# Antibody Fv design against a KTSC domain-containing protein

The target is a KTSC domain-containing protein from Actinomycetes.

Target sequence: MNMTPVTSDNVRAVGYDHGTQVLRVTFRSGGTYDYYNVPVHLFEVMLLPHPWRRVGRQIKAHRYSRVAA

Starting Fv, numbered sequentially along each chain: VH: QVQLVQSGAEVKKPGASVKVSCKASGYTFTVYSINWVRQAPRQGLEWMGMILPKIDFIRYAQKFKDRVTMTRDTSTSTVYMELSSLRSEDTAVYYCARLLLVYDEEYNKNYWGQGTLVTVSS VL: DIVMTQTPLSLSVTPGQPASISCRSSESLLYSGYGSLLYWYLHKPGQPPQLLIYLVSKRYSGVPDRFSGSGSGTDFTLKISRVEAEDVGVYYCMQALLLPYTFGGGTKVEIK

In silico complex, binder last:
Amino acid sequence: MNMTPVTSDNVRAVGYDHGTQVLRVTFRSGGTYDYYNVPVHLFEVMLLPHPWRRVGRQIKAHRYSRVAA
Amino acid sequence: QVQLVQSGAEVKKPGASVKVSCKASGYTFTVYSINWVRQAPRQGLEWMGMILPKIDFIRYAQKFKDRVTMTRDTSTSTVYMELSSLRSEDTAVYYCARLLLVYDEEYNKNYWGQGTLVTVSS
Amino acid sequence: DIVMTQTPLSLSVTPGQPASISCRSSESLLYSGYGSLLYWYLHKPGQPPQLLIYLVSKRYSGVPDRFSGSGSGTDFTLKISRVEAEDVGVYYCMQALLLPYTFGGGTKVEIK
Repeated sequence: MNMTPVTSDNVRAVGYDHGTQVLRVTFRSGGTYDYYNVPVHLFEVMLLPHPWRRVGRQIKAHRYSRVAA
Repeated sequence: QVQLVQSGAEVKKPGASVKVSCKASGYTFTVYSINWVRQAPRQGLEWMGMILPKIDFIRYAQKFKDRVTMTRDTSTSTVYMELSSLRSEDTAVYYCARLLLVYDEEYNKNYWGQGTLVTVSS
Repeated sequence: DIVMTQTPLSLSVTPGQPASISCRSSESLLYSGYGSLLYWYLHKPGQPPQLLIYLVSKRYSGVPDRFSGSGSGTDFTLKISRVEAEDVGVYYCMQALLLPYTFGGGTKVEIK
């Protein structure tokens, strides 16, 4: 899964696997999380500046797991 | 003012390829995906694929996967859709469109190109 | 792929009378936090498709209030309270939950 840097106080980078609908988010505080069943247009919003303010609440409502370092 | 301006109509023979361009203006080209949708005569609308110009993220409908290629040129704010091995059933009007509909008013925008007629005949 | 089924295939409507178009999806379009990811378009020959309704019931900018949408999950309806001559064309529902985005088969609305 390719990770793309984003302009954000909270998020360092995001990636998306369309085949599995998994959104991967690496936070600036540290830690990388996989969010499941995320529609592709939420990934598109995550590429905009300051995306966590826009859709962070919706993303956090998904099932997720921490990605091992 | 957001505009998506497509290349002109084309007439092709079966087995040939066509490359349709879509030039974007009035917004930050790299931020929003461009979708390709076609309508054949007596048929409904059909989504063909999308490209997100900021990154190498491209998805095709399975029906077209082996024949369609979508590319972009960020220096000219232009995306391209190339369809190969043309058949008569590929005769259609091809549209590029910005279909990203987010849940806030500022980003809830929908824009379409004027359409490009591709006629495939022997 | 999510299959979108529209009924009826066509409507012939007396001007000023209501019209109703049904759209059914093969899978729920409900997405928590956004509602259902369903859209309605009007396509007139020689013009690009026009977005009428997004997210089931929200009218797009410039769309007259005689257009309304309703439904949830798998069953959706577009209503035109009083059909006018400018409303003639083919109406499509579209889902945006999963790629490939898919359209219904279309409903042709014409004036009789």

All structures and effects of sequence changes are inferred from computational predictions, not measured.

## The light-chain loops and heavy CDR-H2

The first candidate is heavy Y107W with light Y31L/L37Y/L99I. Heavy Tyr107 hydrogen-bonds to target Arg54, and light Tyr31 to target His62. Light Leu37 touches target His41, and light Leu99 target His18 and Val40. Incorporating these replacements is predicted to reduce affinity. Both hydrogen bonds disappear and the tryptophan finds no steady partner, which may outweigh light Tyr37's added contact with target Pro39.

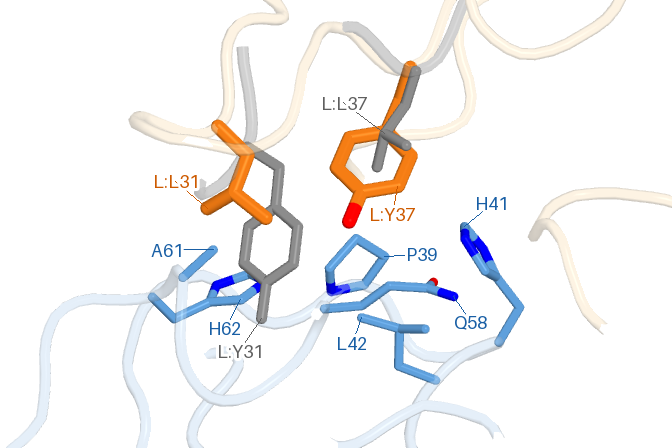
Light Y31L/L37Y near target Pro39, His41 and His62, with old side chains overlaid in gray, new ones orange and target residues blue. Only one of the repeated predictions is pictured each time, with dashes for its possible hydrogen bonds; some don't hold up in repeat predictions, and the text doesn't count them.

Heavy L52F/I55V/R59E comes with light L99W. Heavy Leu52 touches target Leu47, heavy Ile55 meets target Thr4 and Phe43, and heavy Arg59 and light Leu99 share target His18. The prediction classifies this candidate as strongly affinity-reducing. No reliable binding arrangement emerges, so crowding by the larger rings is only a guess.

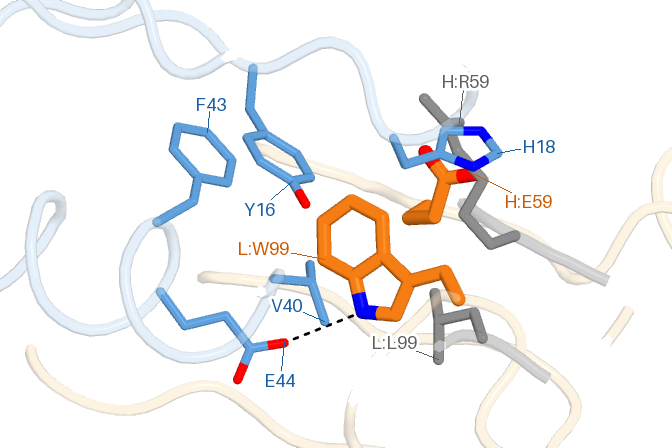
Light L99W and heavy R59E near target Tyr16, His18 and Val40.

Next is heavy L52M/L100N/Y103T with light Y31V. Heavy Leu52 rests on target Leu47, heavy Leu100 lacks a steady partner, and heavy Tyr103 grazes target His41. Light Tyr31 covers target Pro39, Leu42 and His62. The computed effect is roughly neutral, and the start remains the running best. The methionine reaches target Phe43 and Glu44, the threonine hydrogen-bonds to target Gln58, and the valine keeps only target Pro39. Gains and losses may cancel.

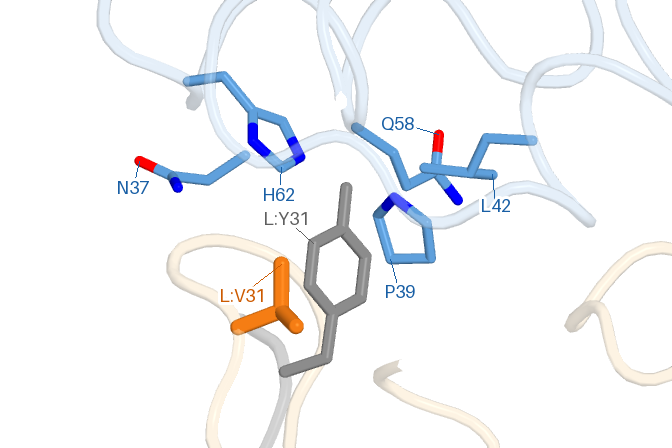
Light Y31V near target Pro39, Leu42 and His62.

Heavy S33K/F57V replaces a serine hydrogen-bonded to target Glu44 and a phenylalanine lying against target Tyr16, His18, Val40 and Phe43. When the pair enters the running best, predicted binding declines sharply. The Fv cannot be placed with confidence. Lysine may be too long despite its complementary charge, and valine too small for this largely aromatic patch.

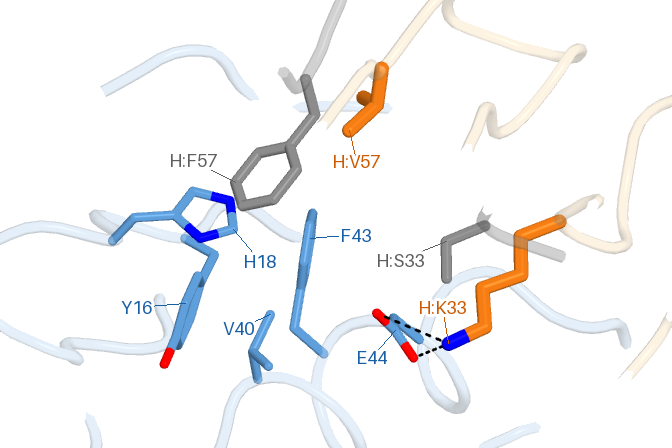
Heavy S33K/F57V near target Tyr16, Phe43 and Glu44.

## CDR-H3 and the patch around target Val40

Heavy L100N/V102T changes residues without steady target contacts, while light L99F/Y101H changes residues that both touch target Val40. Incorporating them together is expected to reduce affinity. Heavy Thr102 gains target Val45, but light Phe99 loses target His18, and light His101 leaves target Val40 to brush His41. Poorer light-chain packing is a plausible cause.

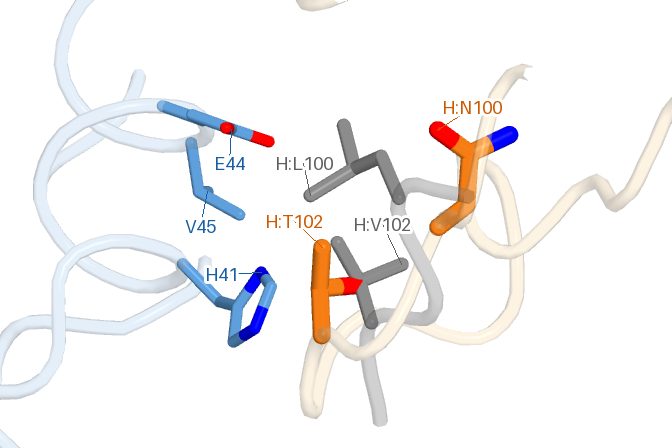
Heavy L100N/V102T near target His41, Glu44 and Val45.

Heavy F57L/Y107F is paired with light G33E/L99N. Heavy Phe57 and light Leu99 share target His18 and Val40, heavy Tyr107 meets target Leu48 and Arg54, and light Gly33 has no steady partner. The predicted classification is affinity-reducing. Heavy Leu57 retains only target Phe43, and heavy Phe107 lacks the hydrogen-bonding hydroxyl. Light Glu33 forms a salt bridge with target Arg57 and light Asn99 a hydrogen bond with target His18, but these apparently cannot repay the lost packing.

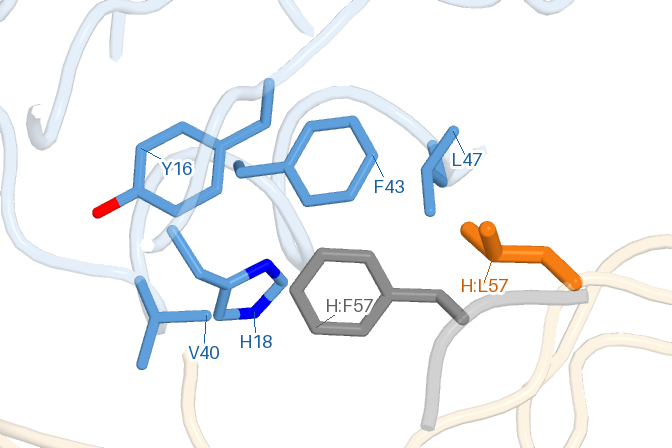
Heavy F57L near target Tyr16, His18, Val40 and Phe43.

Heavy I55N/F57Y accompanies light S32G/L99F. Heavy Ile55 and Phe57 both touch target Phe43, light Leu99 covers target His18 and Val40, and light Ser32 makes no lasting contact. The modelled effect is highly unfavorable for binding. The complex is too uncertain to assign contacts, though added polarity may suit this hydrophobic patch poorly.

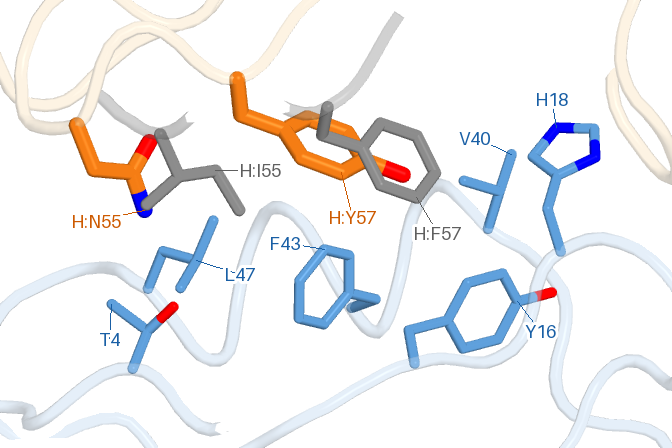
Heavy I55N/F57Y near target Thr4, Tyr16 and Phe43.

Heavy K54H/L101S/V102W comes with light L99N. Heavy Lys54 hydrogen-bonds to the backbone of target Leu47, heavy Leu101 skims target His41, heavy Val102 lacks a steady partner, and light Leu99 meets target His18 and Val40. When these replacements are introduced, predicted binding declines. The tryptophan gains target His41 and Leu42, but the backbone bond disappears and light Asn99 releases target Val40. Heavy Leu52 also leaves target Leu47, and the losses probably dominate.

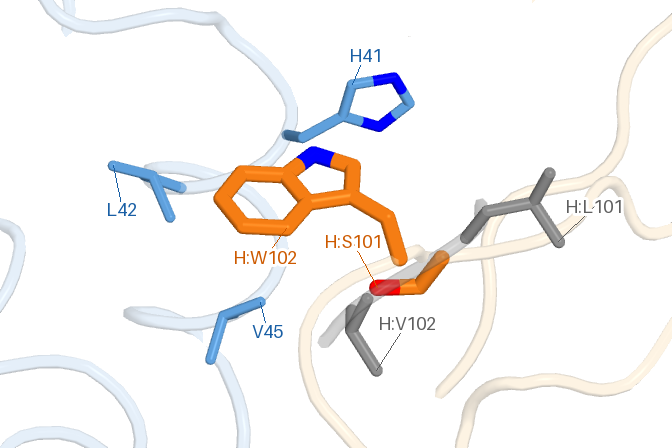
Heavy L101S/V102W near target His41, Leu42 and Val45.

## The edges near target His62 and Leu48

Heavy V31D/Y103T is combined with light Y31V/S32P. Heavy Val31 touches target Leu48, and heavy Tyr103 grazes target His41. Light Tyr31 covers target Pro39, Leu42 and His62, while light Ser32 has no steady partner. Incorporating the set is predicted to boost affinity, and it becomes the running best. The aspartate keeps target Leu48, the valine keeps only target Pro39, and the proline meets target Ala61. Contacts alone explain little here, though proline may stiffen the loop in a useful shape.

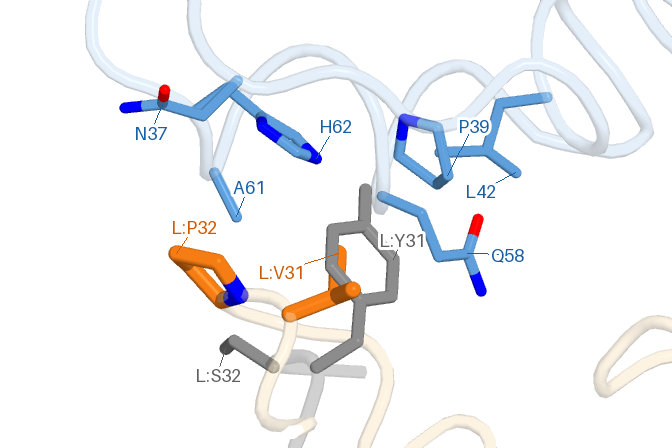
Light Y31V/S32P near target Pro39, Ala61 and His62.

Light P32G/L99F replaces the proline on target Ala61 and the leucine on target His18 and Val40. The prediction classifies the pair as affinity-reducing. Phenylalanine keeps the leucine's partners, while glycine only brushes target Gln58, Ala61 and His62. A looser loop or an ill-fitting ring could be responsible.

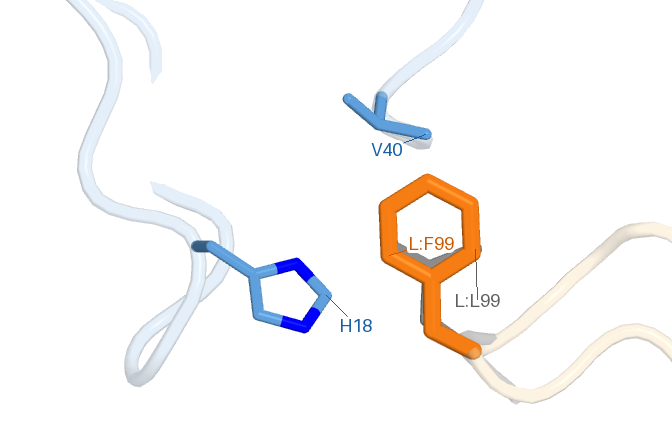
Light L99F near target His18 and Val40.

## The target helix from Val40 to Leu47

Heavy L52M and light L98K replace leucines touching target Leu47 and Gln21, respectively. The computed effect is favorable for binding, and both join the running best. The methionine lies against target Phe43 and Glu44, while the lysine hardly reaches target Gln21. A flexible, unbranched side chain may fit the helix better, although neither replacement is tested alone.

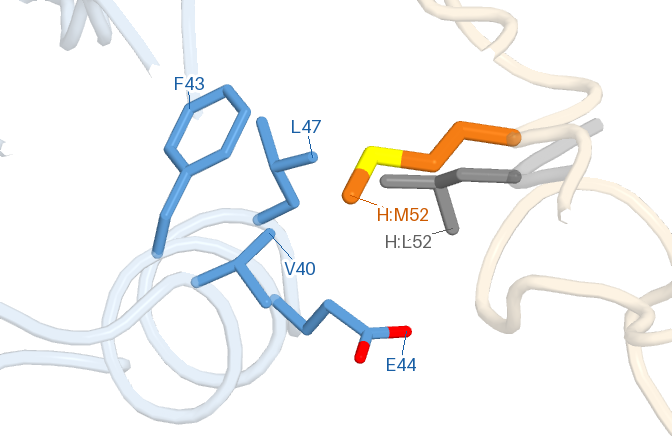
Heavy L52M near target Phe43, Glu44 and Leu47.

Heavy M52L/I55L/L100I comes with light V31Y. Heavy Met52 and Ile55 share target Phe43, heavy Leu100 now covers target His41, Glu44 and Val45, and light Val31 touches target Pro39. When these enter the running best, predicted binding declines steeply. Light Tyr31 recovers its hydrogen bond to target His62, but heavy Leu52 merely grazes the helix, heavy Ile100 disengages, and light Tyr34 loses target His41. Holding the helix seems to matter more than the restored bond.

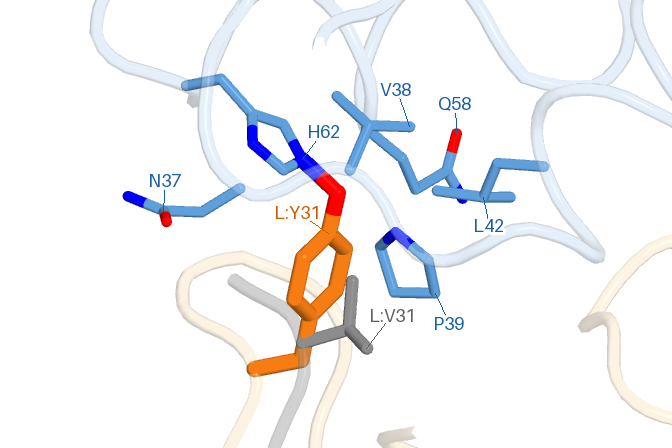
Light V31Y near target Pro39, Leu42 and His62.

Heavy V102L with light Y34L replaces a valine on target Val45 and a tyrosine that hydrogen-bonds to target His41 and touches target Leu42 and Gln58. Incorporating both is expected to leave affinity about the same, so neither is kept. Light Leu34 loses target His41 as heavy Leu102 picks it up. New hydrogen bonds elsewhere, to target His18 and Gln21, may also compensate.

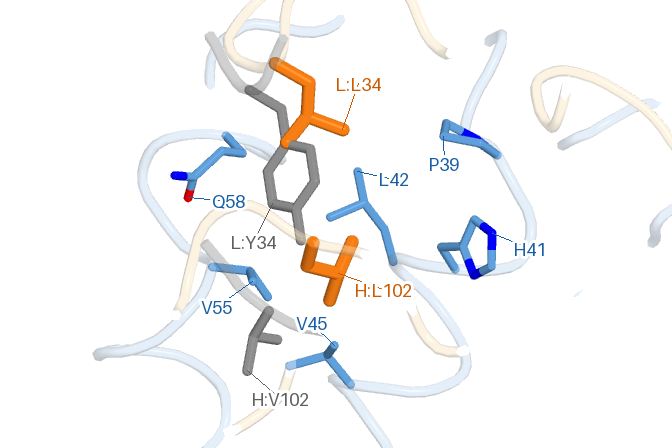
Light Y34L and heavy V102L near target His41, Val45 and Gln58.

Heavy D31F/T103D/Y107D accompanies light K98N. Heavy Asp31 touches target Leu48, heavy Thr103 and Tyr107 currently lack steady partners, and light Lys98 skims target Gln21. The modelled classification is affinity-reducing. The phenylalanine adds target Pro49, and hydrogen bonds form to target Gln58 and Gln21. However, heavy Leu100 loses target His41 and Glu44, suggesting that peripheral gains cost central packing.

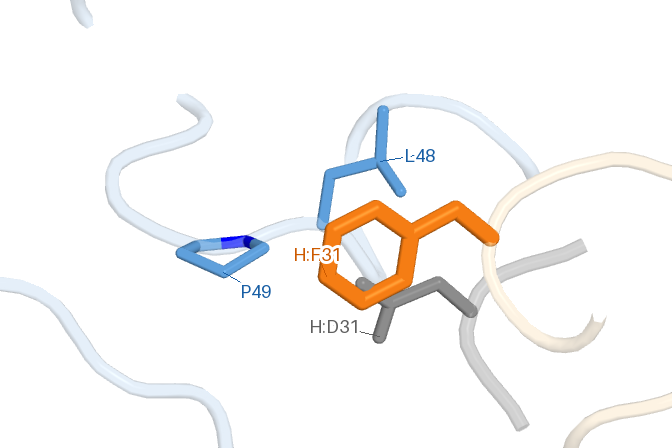
Heavy D31F near target Leu48 and Pro49.

Light Y39L/Y101Q replaces tyrosines that respectively graze target His41 and rest on target Val40. The predicted effect is unfavorable for binding. Neither new side chain holds the target, heavy Phe57 loses target His18, and heavy Leu100 loses target His41 and Glu44. The rings may help position neighboring loops.

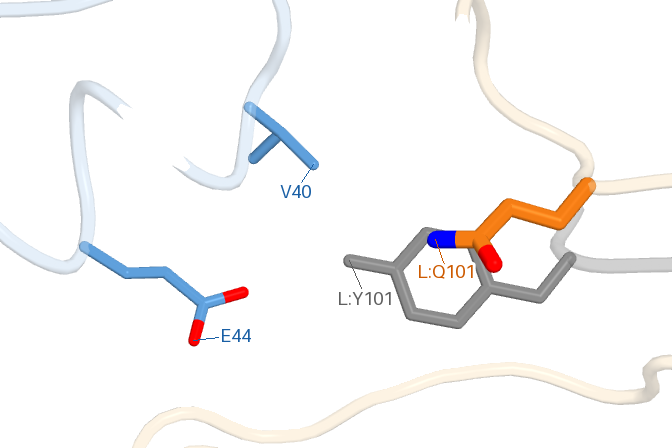
Light Y101Q near target Val40 and Glu44.

## The whole interface

The overall best carries heavy V31D/L52M/Y103T and light Y31V/S32P/L98K. It is predicted to bind far better than the start, with a confidently modelled interface.

Final Fv: VH: QVQLVQSGAEVKKPGASVKVSCKASGYTFTDYSINWVRQAPRQGLEWMGMIMPKIDFIRYAQKFKDRVTMTRDTSTSTVYMELSSLRSEDTAVYYCARLLLVTDEEYNKNYWGQGTLVTVSS VL: DIVMTQTPLSLSVTPGQPASISCRSSESLLVPGYGSLLYWYLHKPGQPPQLLIYLVSKRYSGVPDRFSGSGSGTDFTLKISRVEAEDVGVYYCMQALKLPYTFGGGTKVEIK

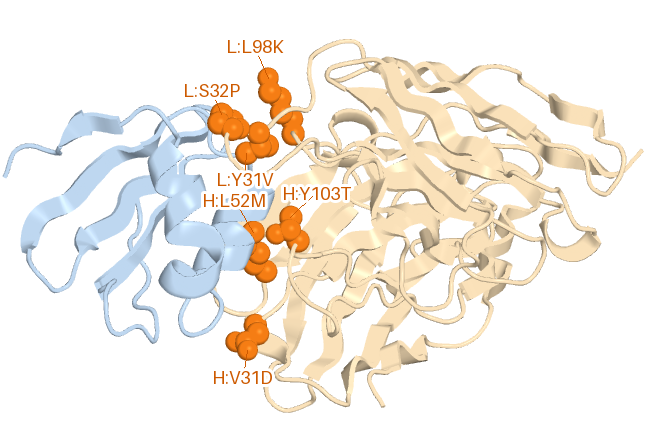
The final complex, with the target pale blue, the binder pale orange and side chains that differ from the start as orange spheres.

The predictions favor close, mostly hydrophobic packing on the target helix and its neighboring patch. Because replacements always come in groups, preferences at single positions remain inferences. Around target His18 and Val40, they favor aromatic heavy Phe57 and light Tyr101 beside aliphatic light Leu99. Along the helix, they favor flexible heavy Met52 and nonpolar heavy Ile55 and Leu100. Small, polar heavy Ser33 suits target Glu44, and heavy Lys54 donates a hydrogen bond to the backbone of target Leu47. Near target Pro39 and His62, compact light Val31 and rigid light Pro32 appear sufficient.

The predictions argue against shrinking heavy Phe57 or making it more polar, placing aromatic or polar residues at light position 99, and replacing light Tyr101. They also discourage trading helix packing for a hydrogen bond or salt bridge at the edge.